An arginine on a strand near the N-terminus stands out among the small, nonpolar and acidic side chains of this site on a Rieske domain-containing protein from Planctomycetota. The binder is a nanobody of 124 residues. All structures and outcomes here are computed predictions, and none has been checked by experiment.

Target sequence: MSEFQRVASVDDIAPGERIAAIVDDVPVLVLRVGDNYYCIEDVCTHDGQPLTDGPLEGNEITCPRHGARFDVTSGAALSMPAFEAVPTYEVKIEDGAVLVSVT

Starting nanobody: DVQLVESGGGLVQPGGSLRLSCAYSGSTSSIKYIDWYRQAPGKERELVAGIDVGSSGAADSTNYADSVKGRFTISRDSAKNTVYLQMNSLKPEDTAVYYCNALVKRGGYPYNYWGQGTQVTVSS

The predicted pose of the binder on its target:
């Protein structure tokens, strides 16, 4: 059962940018790629460090510590040293509000 | 820290009206959004309406769930640190506990603060 809550409005996140949020004690990144919004857990599965400030190019975020790359749409690990996916979470848009559920 | 106190709930007949109030206090300068959610028995909590209270623009930006558009209006009185939800043309499916929520942006992370809720019952 999903419990969505607002983390932003659509215009709070510029295209190609992200925000960090804590939703029900889960640290997440909410990322805007074009006109689409995605949510991943704010953790590099290689070393457990945040992805918060990682470069985002297209659908790929790079861990700032060791360069592991992840697909933000699926959470998939795209390069060593990471091989585990990052958890992803549902995002929905309601009348310009960006809502996230981690449940 | 932010504190929220809801009021104005009650029992009303279908087609009636209520106005909910959300008084906010504490570290209020960091509040970006005040939102109303509702939760009916056995259902998920859902966003009903929200208002941008943190921007200094000429008009408040508002948003509504499709199920309440045209019937509910959110507004604010910044001098009283209070947000209102005017609920008109109430229906039995509007029966729920209504929660006020503040989204606060401090230290780079948004945080949500919740009120205790106020019951709205629309008798069929």
């Amino acid at each position: 059962m999903s419990e969505f809550q607002r983390v932003a409005s659509v215009d709070d996140i510029a295209p190609g940018e992200r925000i960090a949020a804590i939703v029900d004690d889960v640290p997440v990144l909410v990322l805007r790629v074009g006109d689409n919004y995605y949510c991943i857990e704010d953790v590099c599965t290689h070393d457990g460090q945040p992805l918060t400030d990682g470069p985002l190019e297209g659908n790929e975020i790079t861990c700032p510590r060791h360069g592991a790359r992840f697909d933000v749409t699926s959470g998939a690990a795209l390069s060593m040293p990471a091989f585990e996916a990052v958890p992803t979470y549902e995002v929905k848009i309601e009348d310009g509000a960006v809502l996230v559920s981690v449940t | 820290d932010v504190q929220l106190v809801e009021s104005g709930g009650g029992l009303v007949q279908p087609g009636g009206s209520l106005r909910l109030s959300c008084a906010y206090s504490g570290s209020t300068s960091s509040i970006k959004y005040i939102d109303w959610y509702r939760q009916a028995p056995g259902k998920e909590r859902e966003l009903v309406a929200g208002i941008d209270v943190g921007s200094s623009g000429a008009a408040d930006s508002t948003n509504y769930a499709d199920s309440v558009k045209g019937r509910f209006t959110i507004s604010r009185d910044s001098a009283k640190n209070t947000v209102y939800l005017q609920m008109n043309s109430l229906k039995p499916e509007d029966t729920a506990v209504y929660y006020c929520n503040a989204l606060v942006k401090r230290g780079g992370y948004p945080y949500n603060y919740w009120g205790q809720g106020t019951q709205v019952t629309v008798s069929s």

Numbering runs sequentially along each chain, not by an antibody scheme, which makes that arginine target R6. The nanobody meets the site with CDR1, CDR3 and several framework residues. Each candidate makes one substitution in the working design, meaning the best design so far, which is initially the starting nanobody.

Q: Does D35E, in CDR1, give better predicted affinity than the working design has?

A: No, predicted affinity is far poorer. Binder D35 forms a salt bridge with target R6, whereas the E35 variant has no reliable bound arrangement. Glutamate keeps the charge but adds a methylene, so the carboxylate's placement probably matters. D35 stays.

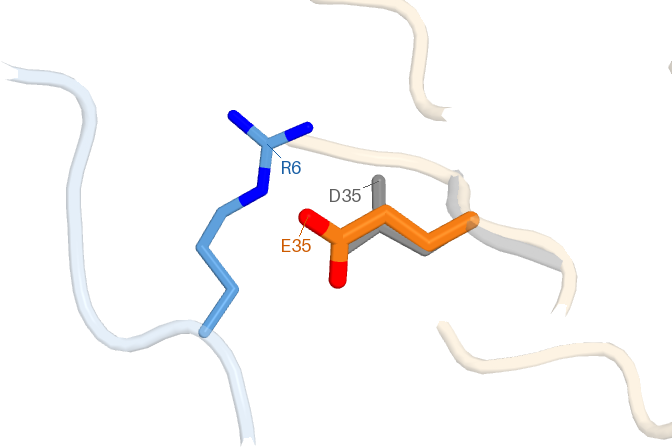
D35E is overlaid on the earlier design's pose beside target R6, with the old side chain gray, the new one orange and the target blue. Here and below, any dashes link polar atoms that lie close in one sampled model; only those that persist from model to model count as bonds in the text.

Q: Tell me whether Y33Q, also in CDR1, gains or loses predicted affinity.

A: Neither; predicted affinity is about unchanged. Binder Y33 rests against target R6 and A8 and hydrogen-bonds to S9 and D12, while glutamine keeps only the R6 contact. Elsewhere, binder N63 and Y64 lose their contacts, binder E44 gains a salt bridge to target K92, and binder D66 nears the like-charged target D95. These shifts do not clearly explain the tie, and Y33 stays.

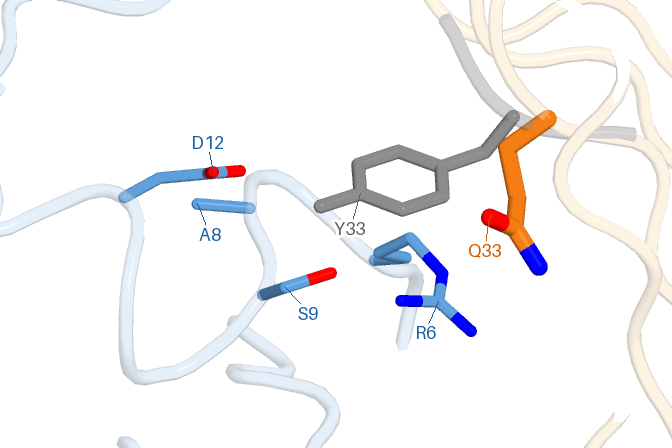
Y33Q is shown with target R6, A8, S9 and D12.

Q: My colleague expects Y109I, in CDR3, to bind more poorly than the working design. Do the predictions agree?

A: No, it is predicted to bind more strongly. Tyrosine lies against target A20, A21 and I22, and isoleucine keeps the alanine contacts. Binder L103 also gains contact with target R6, while binder N112 meets target Q5 and hydrogen-bonds to the R6 backbone. A compact hydrophobic side chain may let the loop settle better on this nonpolar strand. Y109I joins the working design.

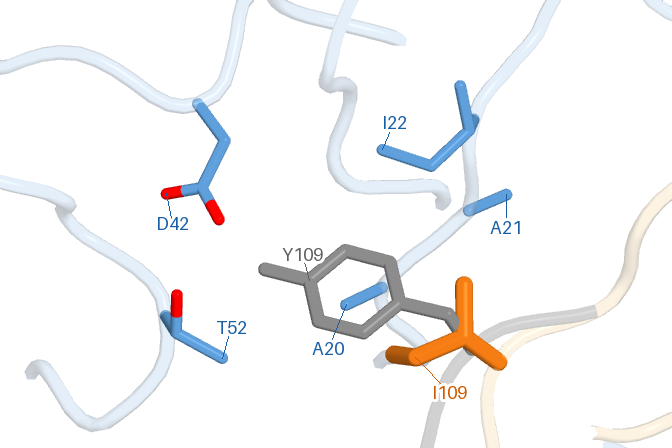
Y109I is shown with target A20, A21, I22, D42 and T52.

Q: Would Y33E disrupt modelled binding?

A: Yes, modelled binding is severely disrupted. Tyrosine touches target R6 and hydrogen-bonds to S9 and D12, but with glutamate no dependable complex emerges. A negative charge near target D12 may cost more than any attraction to R6 repays.

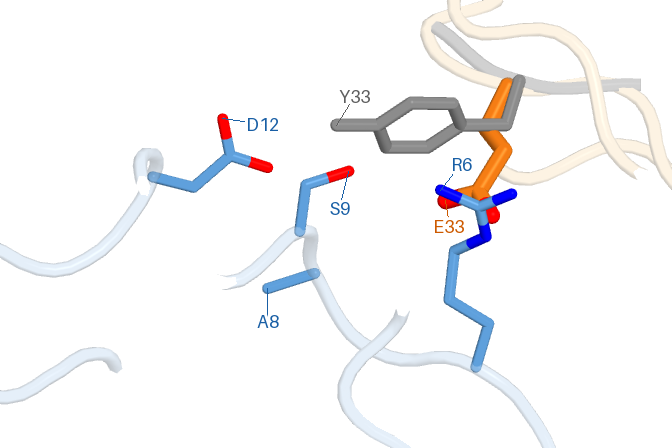
Y33E is overlaid on the earlier pose, with target R6, A8, S9 and D12.

Q: Does Y33R improve on the working design's predicted affinity?

A: No, predicted affinity is much poorer. Arginine might seem a natural partner for target D12, which the tyrosine hydrogen-bonds, yet the variant cannot be placed with confidence. The position also adjoins target R6, so repulsion between arginines is a plausible cause.

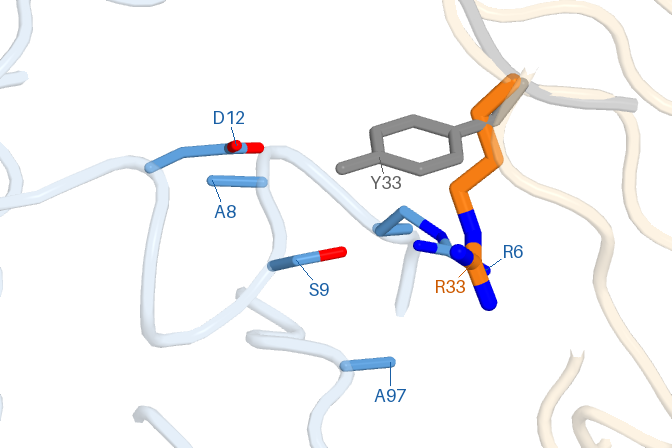
Y33R is overlaid on the earlier pose, with target R6, A8, S9, D12 and A97.

Q: Is the Y33S candidate computed to gain or lose affinity?

A: It suffers a large loss of computed affinity and has no convincing docked position. Serine retains a hydroxyl, but is probably too short to lie along target R6 or reach S9 and D12 as tyrosine does.

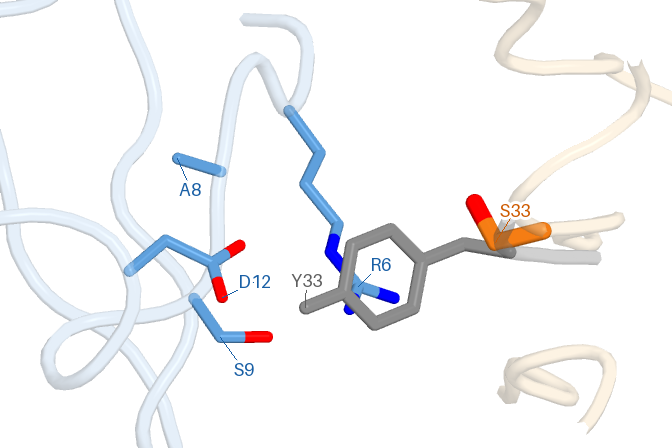
Y33S appears beside target R6, A8, S9 and D12.

Q: Is it true, as my colleague thinks, that Y33H is predicted to bind more poorly than the working design?

A: Yes, predicted binding is far weaker. Histidine touches and hydrogen-bonds to target R6 but lacks tyrosine's bonds to S9 and D12. Binder D52 gains a salt bridge to R6, while binder N63 loses its bond to that arginine and binder L103 leaves target R6 and V7. Since glutamine gives up the S9 and D12 bonds without penalty, the wider rearrangement may be the greater problem. Y33 is kept.

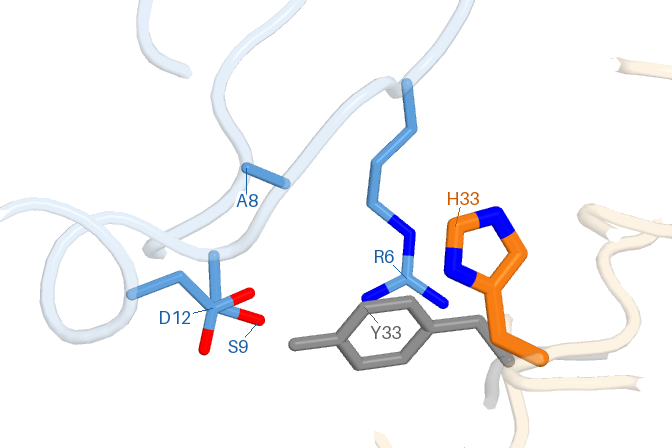
Y33H appears beside target R6, A8, S9 and D12.

Q: Would I109L be expected to disrupt binding?

A: Yes, binding is expected to weaken. Isoleucine covers target A20 and A21, whereas leucine reaches only A20. The side chains are isomers, so the difference probably lies in how their branching fits the strand. I109 stays.

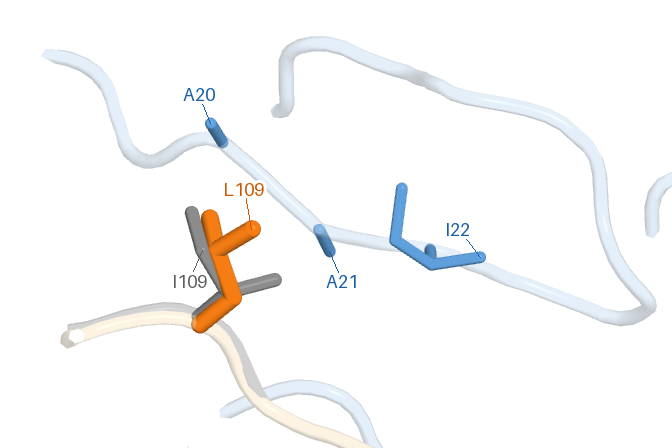
I109L is drawn with target A20, A21 and I22.

Q: Does L103I, in CDR3, give better modelled affinity than the working design has?

A: No, modelled affinity is far poorer. Leucine sits against target R6 and V7, and the isoleucine variant yields no trustworthy complex. Moving the branch closer to the backbone may spoil a snug fit.

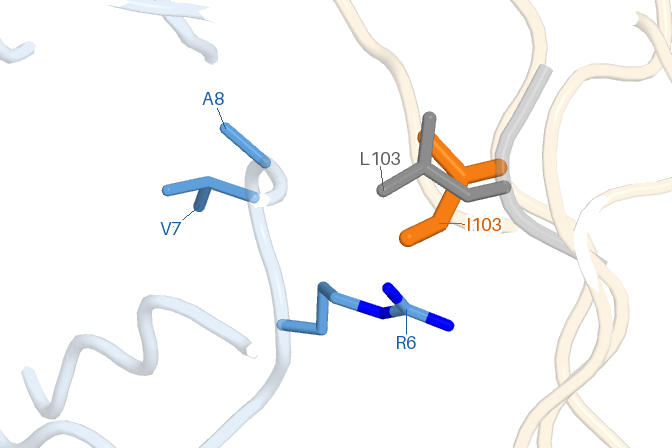
L103I is drawn with target R6, V7 and A8.

Q: Tell me whether Y111A, in CDR3, gains or loses predicted affinity.

A: Neither; predicted affinity is much the same. Tyrosine leans on target I22, which alanine only grazes. Binder I109 shifts from target A20 to I22, perhaps compensating, and binder L103 loses touch with target R6. The ring seems dispensable, but with no gain the working design keeps Y111.

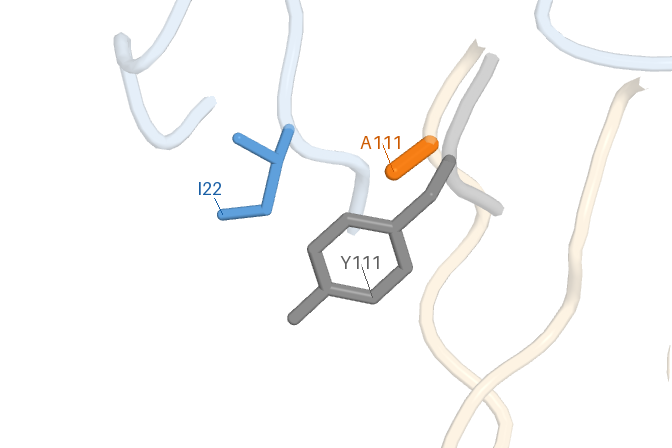
Y111A is shown next to target I22.

Q: My colleague suspects that N112S, in CDR3, weakens predicted binding. What is your opinion?

A: Predicted binding is comparable. Asparagine rests on target Q5 and hydrogen-bonds to both Q5 and the R6 backbone. Serine keeps only the bond to Q5, and binder L103 slips off target R6. Asparagine's extra contacts apparently add little on balance. The substitution is not adopted.

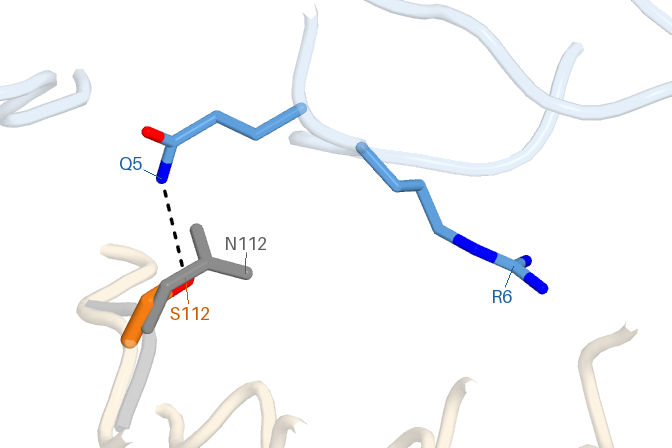
N112S is shown next to target Q5 and R6.

Q: Would D35N disrupt computed binding?

A: Yes, computed binding is badly disrupted, leaving no credible bound structure. Asparagine is close to aspartate in size but lacks the charge for a salt bridge with target R6. Together with D35E, this suggests that the position needs both a negative charge and a short reach.

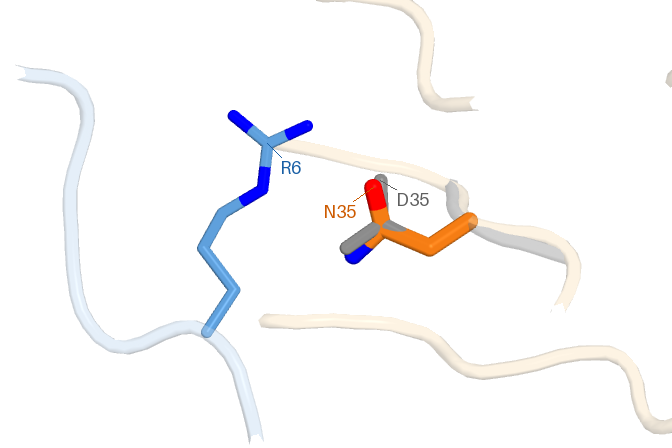
D35N is overlaid on the earlier pose, with target R6.

Q: Does Y33G give higher predicted affinity than the working design?

A: No, predicted affinity is much lower, and the nanobody's placement becomes uncertain. Glycine has no side chain to offer target R6, S9 or D12, and it may also make CDR1 more flexible.

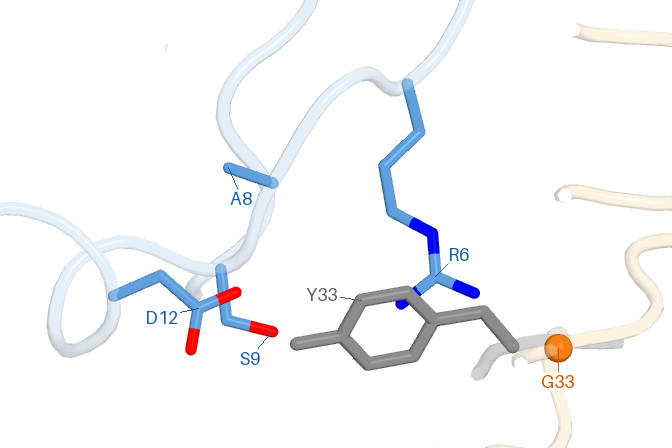
Y33G is drawn with target R6, A8, S9 and D12.

Q: Does the N112D candidate gain or lose modelled affinity?

A: It loses a great deal of modelled affinity, and no reliable complex is found. Losing asparagine's contacts with target Q5 and the R6 backbone is unlikely to be the whole cause, since serine sheds some of them harmlessly. More likely, a charge is poorly accommodated here, as a carboxylate is costly to remove from water.

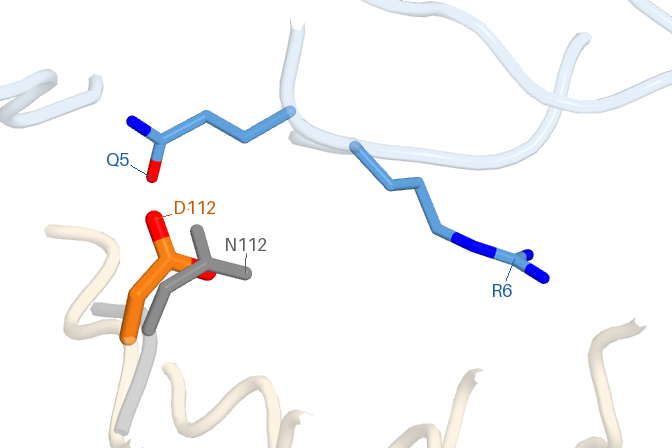
N112D is overlaid on the earlier pose, with target Q5 and R6.

Q: My colleague predicts that L103F binds more poorly than the working design. Is that so?

A: Yes, predicted binding is much poorer, with no settled position on the target. A rigid aromatic ring may be too bulky for the space leucine fills against target R6 and V7. As with L103I, being hydrophobic does not appear to be enough, and L103 stays.

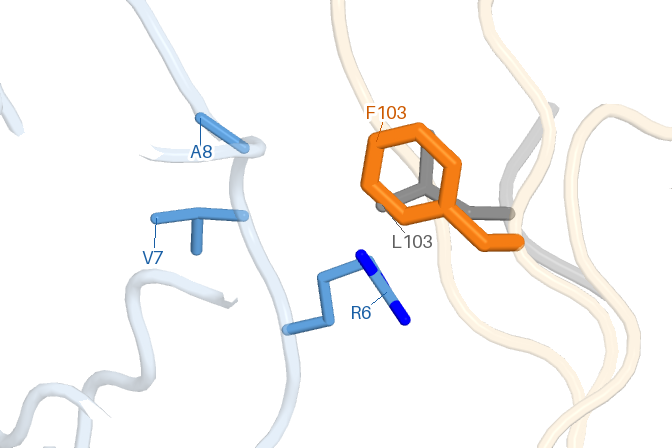
L103F appears beside target R6, V7 and A8.

Q: Would G50L, in CDR2, disrupt predicted binding?

A: Yes, predicted binding falls sharply. Glycine scarcely reaches target R6, while leucine presses against it. Salt bridges appear from binder K32 to target D12 and from binder D52 to target R6. However, binder N63 trades its R6 bond and its packing against target D95 for a bond to the D95 backbone, and binder Y64 loses its backbone bond to D95. The added bulk may displace a better arrangement around the arginine, so new contacts need not mean progress. G50 stays.

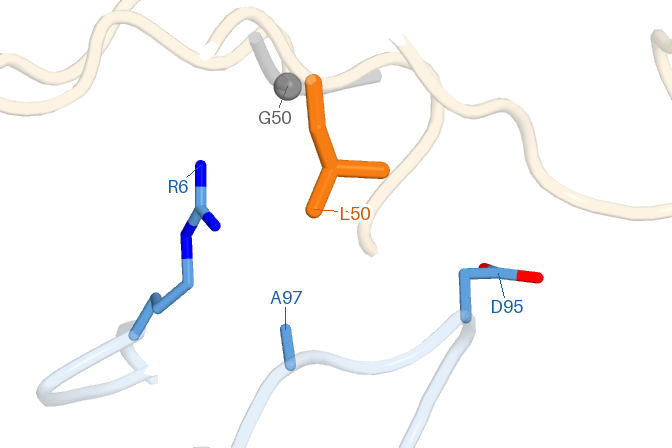
G50L appears beside target R6, D95 and A97.

Q: Does N112P give better computed affinity than the working design has?

A: Yes, computed affinity is better. Proline gives up asparagine's contacts with target Q5 and the R6 backbone and makes no lasting contact itself, while binder Y33 gains a hydrogen bond to the backbone of target S9. The contacts alone hardly explain the gain. Proline is uncharged and restricts the backbone, so it may hold CDR3 in a suitable shape. N112P joins Y109I in the working design.

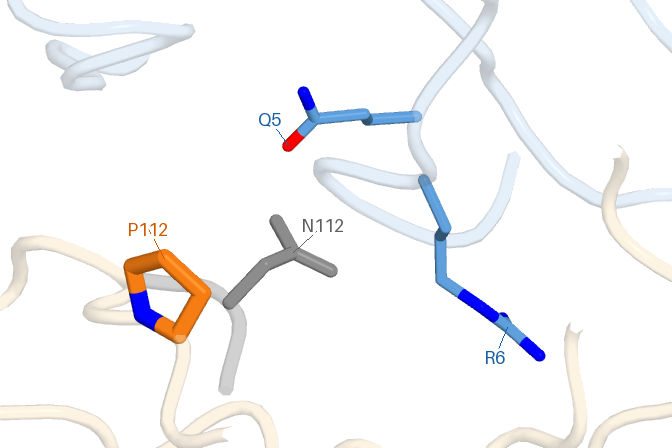
N112P is shown with target Q5 and R6.

Q: With P112 in place, tell me whether Y33R gains or loses predicted affinity.

A: It again loses predicted affinity by a wide margin. Tyrosine now lies against target R6 and A8 and hydrogen-bonds to D12 and to both the side chain and backbone of S9. Arginine still gives no dependable complex, consistent with repulsion from R6. Y33 stays.

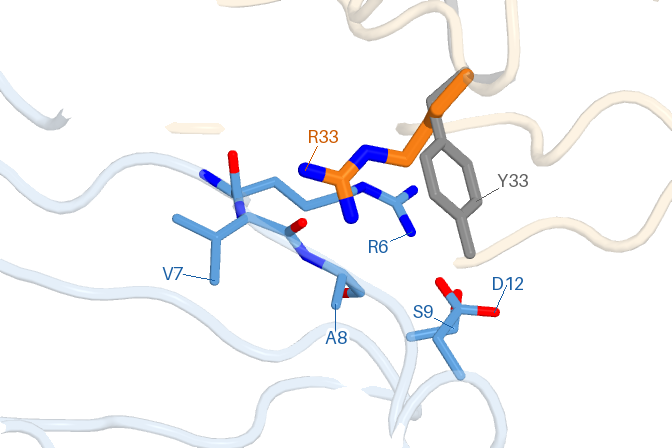
Y33R is overlaid on the earlier pose, with target R6, V7, A8, S9 and D12.

Q: Is it true, as my colleague thinks, that P110M, in CDR3, is predicted to bind more poorly than the working design?

A: No, it is predicted to bind far more strongly. Proline only rests against target A21. Methionine keeps that contact and adds backbone-to-backbone hydrogen bonds with target A20 and I22, while binder I109 and P112 both gain contact with I22. Proline has no backbone NH, so replacing it probably lets the loop pair with the target strand. Whether methionine's own side chain matters is untested. P110M is carried forward.

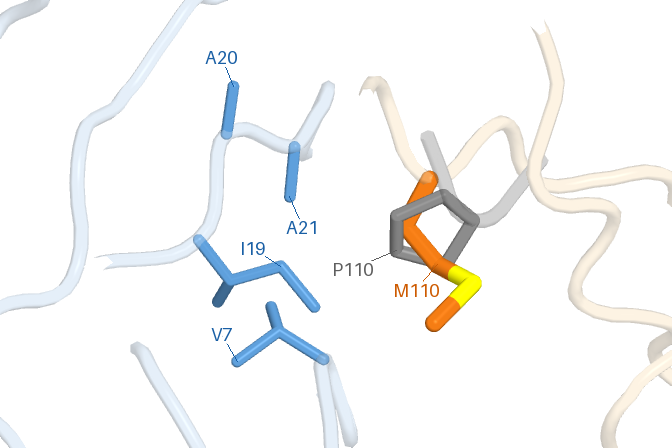
P110M is shown with target V7, I19, A20 and A21.

The best design overall combines Y109I, P110M and N112P. It is predicted to bind far better than the starting nanobody, and its interface is modelled with confidence.

Final nanobody: DVQLVESGGGLVQPGGSLRLSCAYSGSTSSIKYIDWYRQAPGKERELVAGIDVGSSGAADSTNYADSVKGRFTISRDSAKNTVYLQMNSLKPEDTAVYYCNALVKRGGIMYPYWGQGTQVTVSS

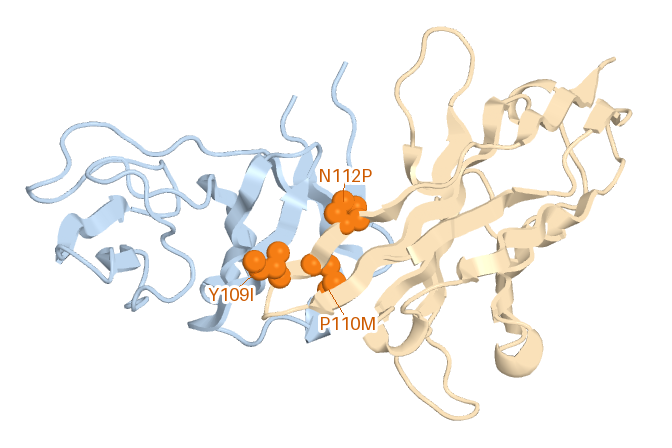
The whole final complex is shown with the target pale blue, the binder pale orange and the side chains that differ from the start as orange spheres.

The predictions favor a binder that fits closely around target R6 and pairs with the target strand from A20 to I22. Around the arginine, they favor aspartate at binder position 35 for the salt bridge, leucine at 103 for packing, and glycine over leucine at 50. Tyrosine at 33 also reaches target S9 and D12, and glutamine is the only replacement tried that matches it in outcome. The framework adds contacts that no candidate tests directly, including binder Y37 with target Q5 and R6, binder R45 with target E3 and D24, binder L47 with target L99, and binder N63, Y64 and K69 with target D95.

Along the nonpolar strand, the predictions favor isoleucine at binder position 109, a residue such as methionine at 110 whose backbone can both donate and accept hydrogen bonds, and proline at 112, while 111 tolerates the loss of its ring. They argue against lengthening or neutralizing D35, putting histidine or a charged or very small residue at 33, reshaping L103, or adding bulk at 50, and against leucine at 109, proline at 110 and aspartate at 112.